# Fitting a helical minibinder against the strands and loops of an archease domain

This site asks a binder to cover greasy side chains on a set of β-strands while also satisfying the exposed backbone groups and charges around them. Burying a nonpolar surface is generally favorable, but burying a polar group costs energy unless it finds a partner. The target is an archease domain-containing protein from a Candidatus Acetothermia bacterium, and the binder is a helical miniprotein of 78 residues. All structures and effects described here come from computation, and none has been measured in an experiment.

Target sequence: MEEIIIQRDEQNRILGLTGRGMEEGSLATTSTLHFLQATISSMTDYLHVTPDFSVGKELHLVVDRSDSHLNREIDAIMETLVIGLKMLAKEYPGDFVVHEATVSIRV

Starting binder sequence: SLREEVRDFLRRVARRNRGRLSDAQLAYAFQIVLDMAEEMGEDSPEEIFVEEMAEYVEGVTEEKLRRIAEKVREQRRQ

Co-folded model of the target and the binder:
Amino acid sequence: MEEIIIQRDEQNRILGLTGRGMEEGSLATTSTLHFLQATISSMTDYLHVTPDFSVGKELHLVVDRSDSHLNREIDAIMETLVIGLKMLAKEYPGDFVVHEATVSIRV
Amino acid sequence: SLREEVRDFLRRVARRNRGRLSDAQLAYAFQIVLDMAEEMGEDSPEEIFVEEMAEYVEGVTEEKLRRIAEKVREQRRQ
């Protein structure tokens, strides 16, 4: 089962996402990576910010929010990605799920 | 090795964010480090996290980074 976990801060802004259970040759995995590449390309080519993206045993995306003037644009791109992933999960019920988690930190 | 991978990851995140990371972003980065450590065994990733982020992230102290790492570990034990 492929699982995507959307990681948000306490203000509901997306920090990134973690992917688990990706499977080579799977249509759900291939589609997920396609959406992610489009998202990353939008950020690098249009907004000139560079998220960190890695694929090992787990997939990790870390959003670049270093330019606070771009938060609206970054949010729009990331929320569109989340909508797309949720639509994809409806196409593969039982094989692909999207969850959300909040990173809660008080120090 | 795990040390090299964790160090490379943390430097990339800090550099790509131009040294500007919120507490939530730092906590999320450490969650990823713990995921990496679970896959590969053995090192104490807290010290690498504190060392790299204190050097490359603006306006954060080693003490704060240790508190963030401890909080993340506490949450994961549940």

In the starting model, the binder's first helix lies against the target's Asp52 and Val62, and the loop after it meets Ser66. The second helix crosses the strands carrying the target's Leu15, His60 and Val62, while the fourth runs beside the target's tail, from Ser104 to Val107. Each candidate is made from the working design, the best one so far, and is compared with it.

## The strand face and the target's tail

The first candidate is R16Y+Y28I+D35R. In the binder's first helix, Arg16 forms a salt bridge with the target's Asp52, rests on Thr50 and hydrogen-bonds to the backbone of Pro51. In the second, Tyr28 covers the target's Gln7, Leu15, Gly16 and Val62 and bonds to the backbone of Leu17 and Leu61, while Asp35 lies against His60 and the like-charged Glu58.

The combination is predicted to be strongly deleterious and is dropped. The model cannot place this binder with confidence, so there are no new contacts to read. Losing a broad aromatic ring from the strand face is a plausible cause, but the three edits cannot be separated.

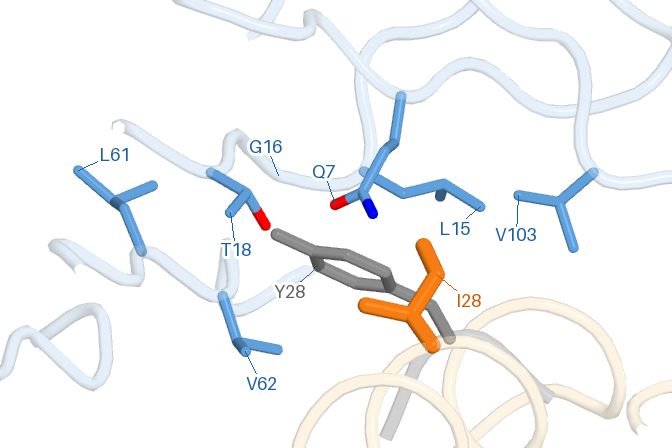
Y28I near the target's Gln7, Leu15, Gly16 and Val62, with the old side chain in gray, the new one in orange and target residues in blue. The close-ups each come from a single predicted structure, whose polar contacts are dashed; the discussion ignores those that don't recur across predictions.

K71Q changes a lysine in the binder's fourth helix that leans on the target's Ile105. Predicted affinity rises, and the edit enters the working design. Gln71 keeps the Ile105 contact and adds a hydrogen bond to the backbone of the target's Arg106. A neutral amide probably suits this spot because it can pair with exposed backbone without bringing a positive charge near an arginine.

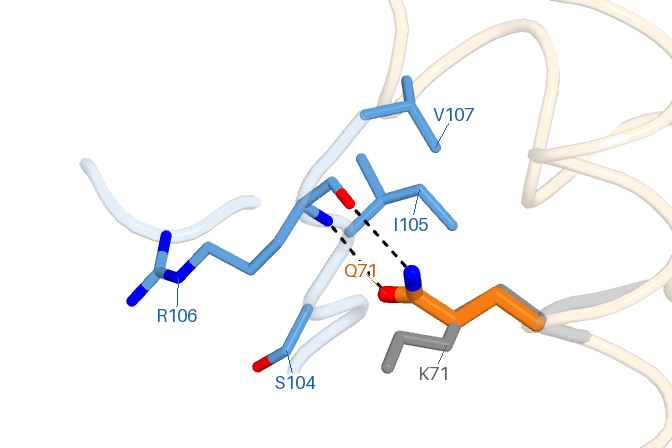
K71Q beside the target's Ser104, Ile105, Arg106 and Val107.

Q71N shortens that glutamine, which touches Ile105 and bonds to Arg106, by one methylene group. This candidate is predicted to bind worse, so Gln71 stays. Asn71 retains the backbone bond but now rests on Arg106 instead of Ile105. The binder's Ile68 also loses Ile105 and its Arg67 loses Val107, although its Glu39 gains a salt bridge with the target's Lys57. The inference is that glutamine has the length to make the bond while preserving the nonpolar packing along the tail.

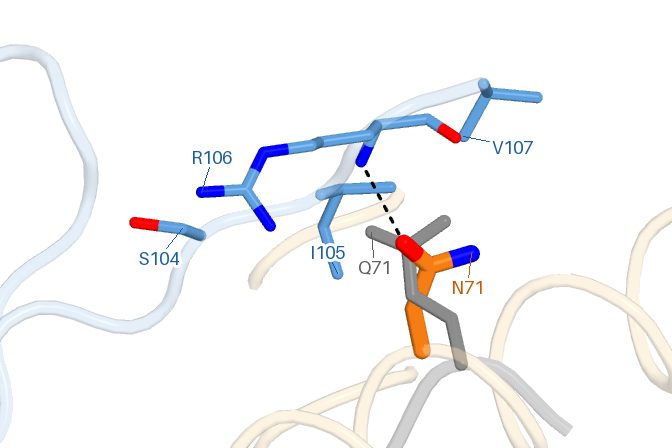
Q71N with the target's tail from Ser104 to Val107.

R16K+Y28W+D35Y edits the binder's Arg16 at the target's Thr50, Pro51 and Asp52, its Tyr28 over the Leu15 and Val62 strands, and its Asp35 beside His60 and Glu58. By the model, the result is far less likely to bind, and it is set aside. No reliable arrangement of the complex emerges. Tryptophan may be too bulky for the space tyrosine occupies, though either of the other edits could be responsible.

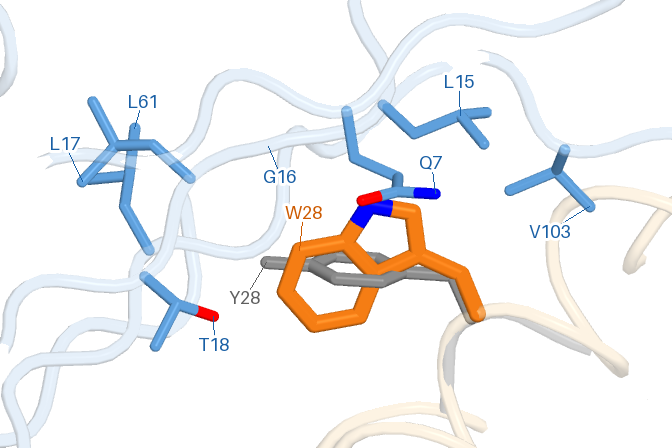
Y28W near the target's Gln7, Leu15, Gly16, Leu17 and Thr18.

In A27L+E39M+V72A, the binder's Ala27 starts out against the target's Ile105. Its Glu39 only grazes Lys57, and its Val72 only grazes Ile105. Predicted affinity falls sharply, and none of these edits is kept.

Leu27 reaches the target's Val103 as well as Ile105, Met39 settles on Lys57, and Ala72 has no lasting contact. Meanwhile the binder's Lys64 and Ile68 lose their hold on Val107 and Ile105, respectively. The larger leucine might push the tail away from the fourth helix, but the loss of an acid near Lys57 is another possible cause.

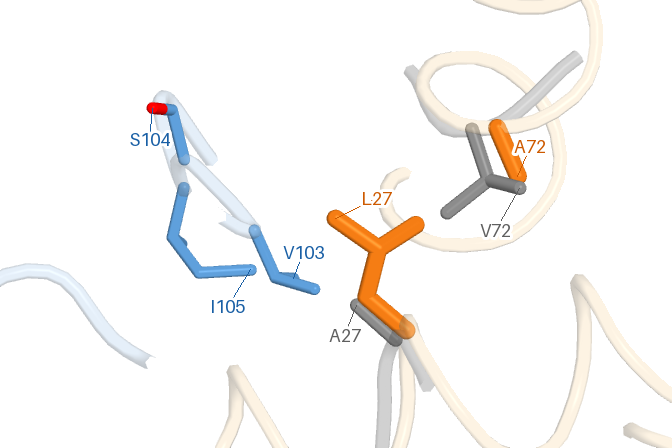
A27L and V72A beside the target's Val103, Ser104 and Ile105.

## Around the rim of the site

Q25M replaces a glutamine in the binder's second helix that brushes the target's Leu15, Val63 and Arg65. The edit is predicted to be neutral and is not adopted. Met25 does pack against Leu15 and Val62, as a flexible nonpolar chain can, and the contacts do not explain why this brings no benefit.

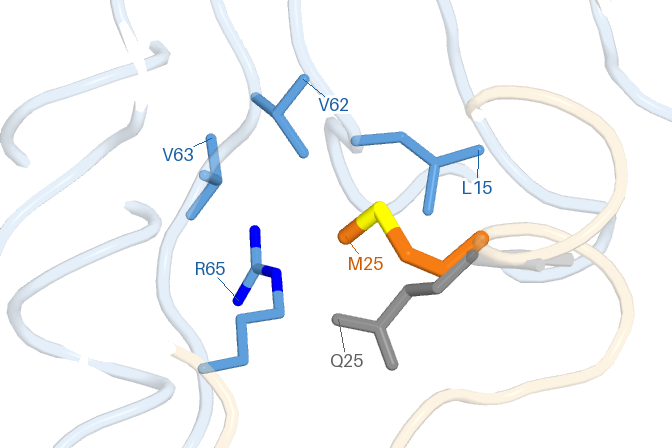
Q25M near the target's Leu15, Val62, Val63 and Arg65.

R18Y alters a binder loop residue that rests on the target's Ser66. Predicted affinity holds about level, so Arg18 remains. Tyr18 lies on the same serine, and the binder's Gln71 gains contact with Arg106, but its Arg16 and Asn17 lose their bonds to the backbone of Pro51 and Arg65. A small polar serine probably offers an aromatic ring little to bury.

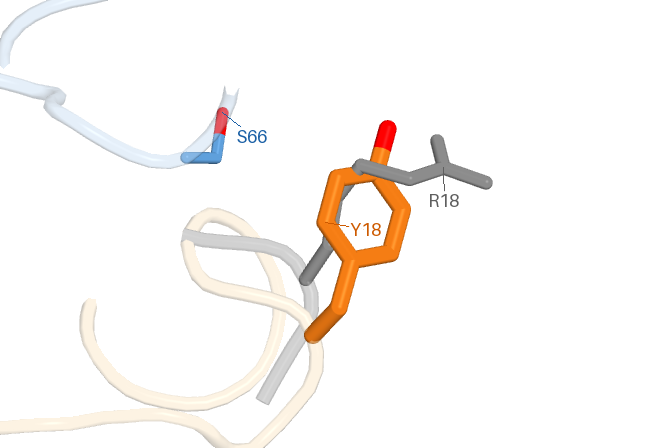
R18Y next to the target's Ser66.

K64Y puts a ring in the fourth helix, where the binder's Lys64 touches the target's terminal Val107. The candidate is expected to bind about as well as the working design, which is left alone. Tyr64 also touches Val107. Elsewhere the binder's Gln71 picks up packing on Arg106, and its Arg16 loses the bond to Pro51. The hydrocarbon stem of lysine may already provide what this valine can use.

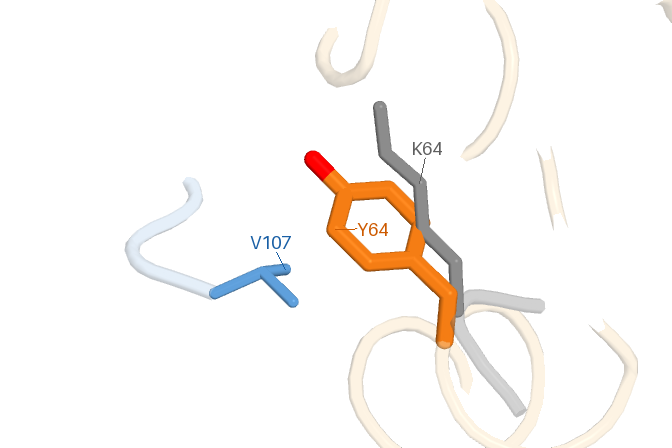
K64Y next to the target's Val107.

E39D shortens the binder's acid at the fringe of the target's Lys57. No real change in binding is predicted, and Glu39 is retained. Asp39 makes the same glancing contact, which suggests that side-chain length matters little here while the negative charge is preserved.

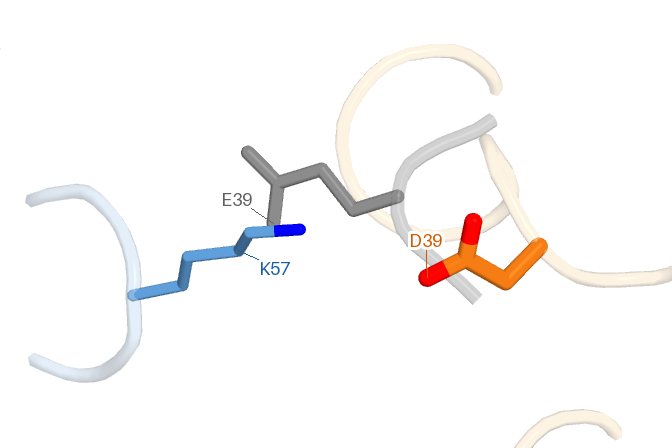
E39D near the target's Lys57, with the old binder laid onto the new pose.

## The loops around the target's Thr50 and Ser66

N17R+R20E+A24E changes the binder's Asn17 and Arg20, which bond to the backbone of the target's Arg65 and Ser66, respectively, along with its Ala24, which sits on Leu15. Together the edits are predicted to be neutral, and they are not carried forward.

The contacts nevertheless change a good deal. Arg17 forms a salt bridge with the target's Asp52, bonds to the backbone of Val62 and Val63, and lies along Asp64 and Ser66. Glu20 has no steady partner, while Glu24 meets the target's Asp9, Val103 and Ile105 and comes close to the like-charged Glu10. The binder's Glu39 gains a bond to the Lys57 backbone, but its Val13 leaves Val62 and its Arg18 leaves Ser66. Gains and losses may simply cancel.

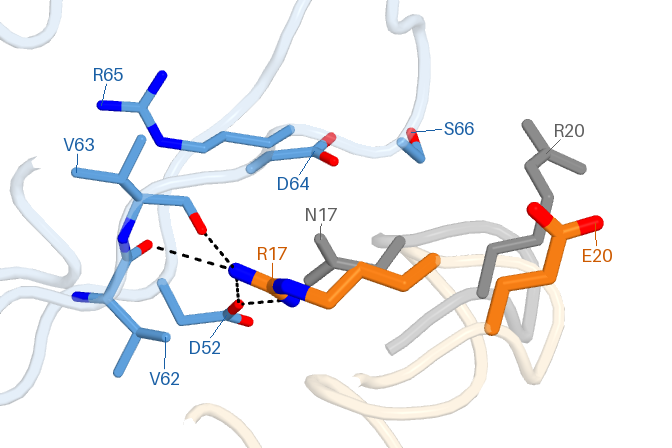
N17R and R20E near the target's Asp52 and the stretch from Val62 to Ser66.

R16N, made alone, replaces the binder arginine that pairs with the target's Asp52, bonds to the Pro51 backbone and rests on Thr50. This candidate is expected to be a stronger binder and becomes the working design. Asn16 gives up the salt bridge, instead packing on Thr50 and bonding to its backbone. A short amide may make this close contact at a lower cost in flexibility and lost hydration than a long charged chain. The salt bridge may also be dispensable because the binder's Arg12 already pairs with Asp52.

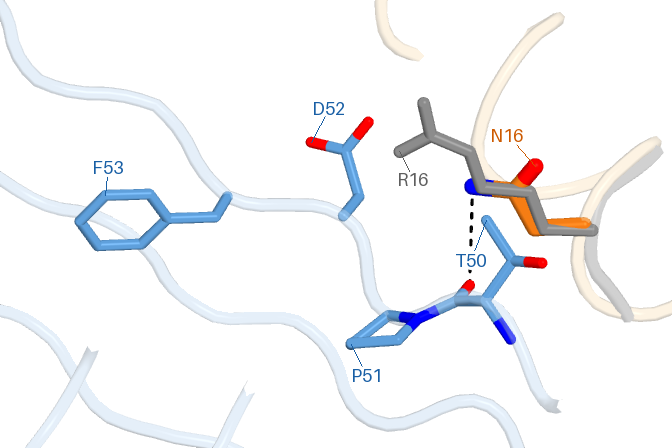
R16N beside the target's Thr50, Pro51, Asp52 and Phe53.

## The binder's outer surface and the second helix

E58P edits the binder's own Glu58, a loop residue with no stable contact to the target. The predicted effect is neutral, and the edit is not kept. Pro58 is also out of contact, although the binder's Arg20 now packs on Ser66 and its Asp35 on the target's Glu58. Any stiffening of the loop by proline appears to matter little at the interface.

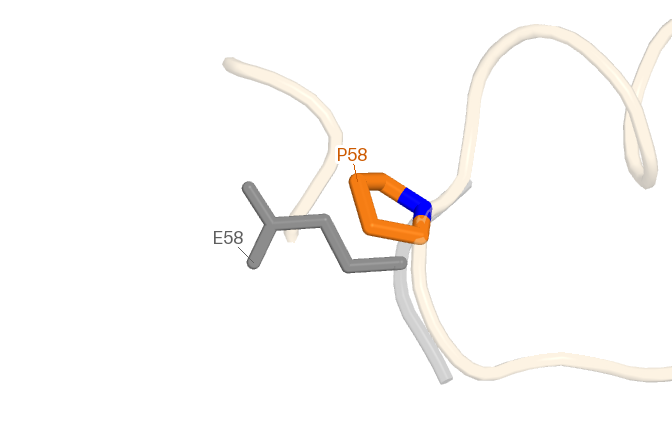
E58P in the binder, with no target residue close enough to be drawn.

E46Q removes a charge from the binder's third helix, where Glu46 has no regular partner on the target. Binding is predicted to stay much the same, so the working design stands. Gln46 remains out of contact, which probably accounts for the result, and the only addition is packing between the binder's Asp35 and the target's Glu58.

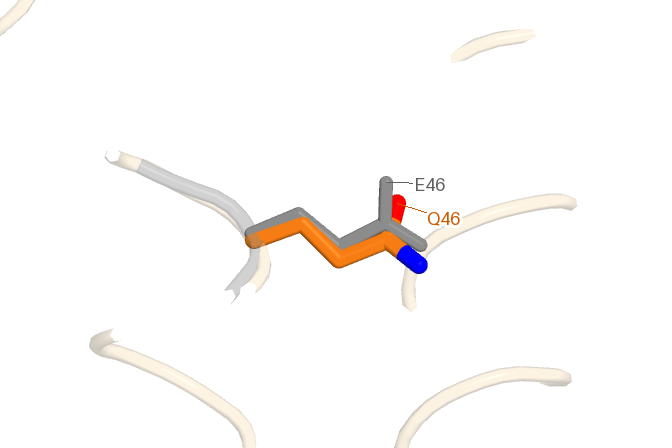
E46Q in the binder, with no target residue near enough to show.

Y28F+S44A+R67K removes the hydroxyl from the binder's Tyr28, which covers the strand face and bonds to the backbone of the target's Leu17 and Leu61. It also changes the binder's Ser44, in a loop with no steady target contact, and its Arg67, which touches Val107. The combination is predicted to be beneficial, and all three edits join the working design.

Phe28 loses the hydrogen bonds but keeps the packing on Gln7, Leu15, Gly16 and Val62 and extends it to Leu17 and Thr18. Ala44 stays out of contact, and Lys67 still meets Val107. The binder's Phe9 gains His60 and its Asp23 gains Ile105, while its Asp35 leaves His60. Without a hydroxyl to accommodate, the ring may sit more snugly on the strands, but no candidate isolates this edit, so the credit belongs to the set.

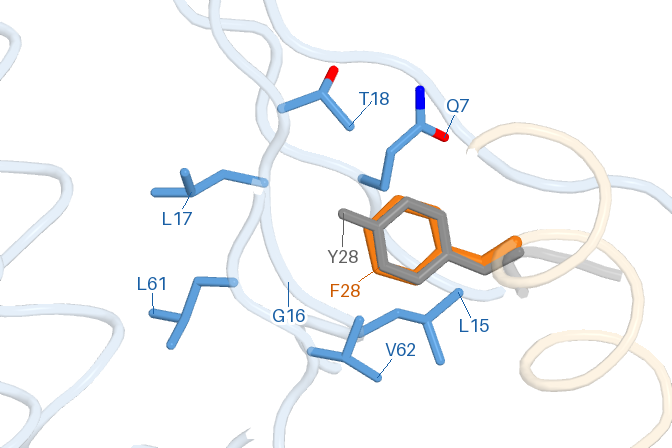
Y28F against the target's Gln7, Leu15 through Thr18, Leu61 and Val62.

E39M is now made alone, at a point where the binder's Glu39 lies against the target's Lys57 and the like-charged Glu58. The candidate is predicted to bind far worse and is discarded. The model finds no trustworthy placement for it. Since aspartate is tolerated here and both candidates carrying Met39 fare very poorly, a negative charge near Lys57 may matter more than the modest contacts suggest. The edit could also have contributed to the result for A27L+E39M+V72A.

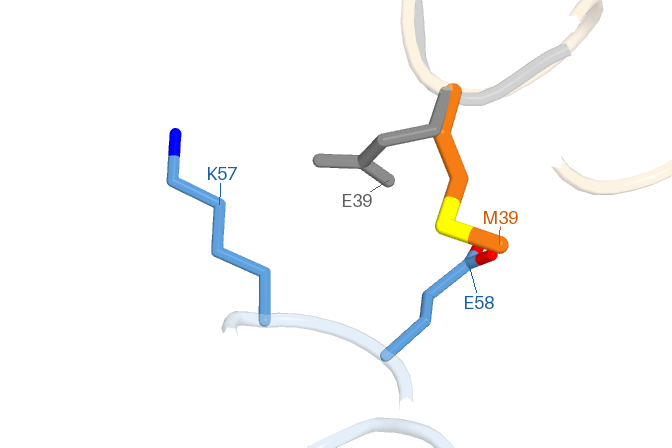
E39M near the target's Lys57 and Glu58, with the variant laid onto the earlier design's pose.

N17L+A24E+I32L changes the binder's Asn17, bonded to the target's Arg65 backbone, its Ala24 on Leu15, and its Ile32 on Thr18 and His60. A weaker binder is expected, and the edits are left behind.

Leu17 cannot make a side-chain hydrogen bond and rests on the target's Asp64. Glu24 touches Asp9, Leu15 and Ile105, and Leu32 keeps His60 but not Thr18. The binder's Phe9 and Val13 both lose Val62, and its Asn16 trades the Thr50 backbone bond for one to Asp52. Its Gln25 gains a bond to the Val63 backbone, and its Arg20 packs on Ser66. Uncovering Val62 may outweigh these additions, though no single edit can be blamed.

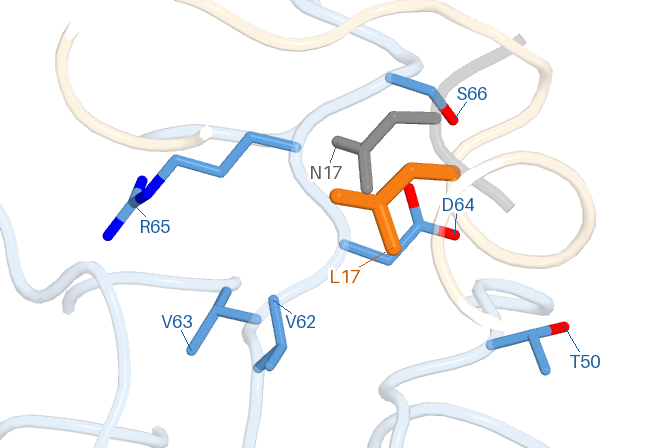
N17L near the target's Thr50 and the stretch from Val62 to Ser66.

D8R reverses a charge in the binder's first helix, where Asp8 makes no consistent contact with the target. Predicted affinity is essentially unchanged, and Asp8 stays. Arg8 finds no partner either, which probably explains why the sign of the charge makes so little difference.

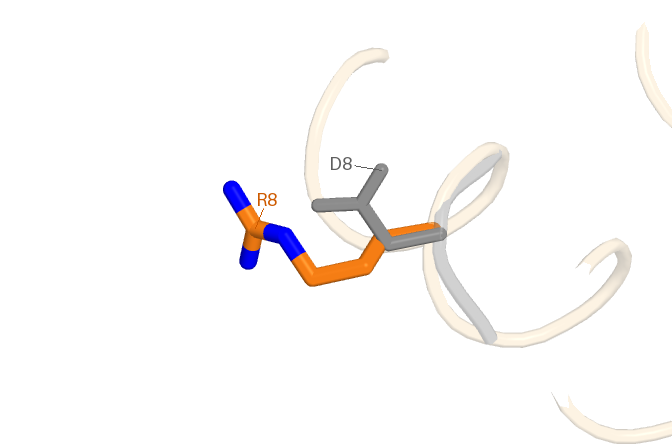
D8R in the binder, with no target residue close enough to appear.

## What this target wants from a binder

The best design overall carries R16N+Y28F+S44A+R67K+K71Q. It is predicted to bind far better than the starting design, and its interface is modelled with confidence.

Final binder sequence: SLREEVRDFLRRVARNNRGRLSDAQLAFAFQIVLDMAEEMGEDAPEEIFVEEMAEYVEGVTEEKLRKIAEQVREQRRQ

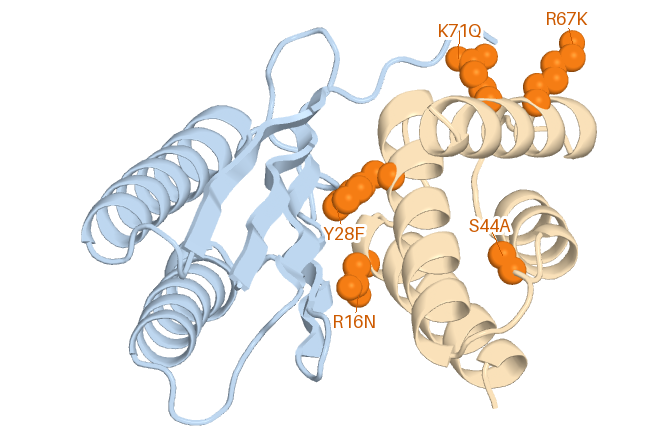
The whole final complex, with the target in pale blue, the binder in pale orange and side chains that differ from the start as orange spheres.

The predictions favor a nonpolar center on the target's strands. The binder's Phe28 covers the stretch from Leu15 to Thr18, its Phe9 and Val13 meet Val62, and its Ile32 meets Thr18 and His60. Along the target's tail, the binder's Ala27 and Ile68 lie on Ile105, with Lys64, Lys67 and Ile68 on Val107. Several of these residues are never edited alone, or at all, so their roles are inferred mainly from the modelled contacts.

Around that center, the predictions favor neutral amides that reach exposed target backbone. The clearest cases are the binder's Asn16 at Thr50 and its Gln71 at Arg106, where the shorter asparagine does less well. The binder's Asn17 and Gln75 make similar bonds, and its Arg12 supplies the salt bridge to Asp52. An acid is favored at binder position 39, near the target's Lys57.

The predictions argue against methionine at binder position 39 and against changes that loosen the packing on the target's Val62 or Ile105. Isoleucine and tryptophan at binder position 28 are suspect, although they appear only alongside other edits. Extra nonpolar surface at binder positions 18, 25 and 64 brings no predicted gain, and neither do the single edits made away from the interface.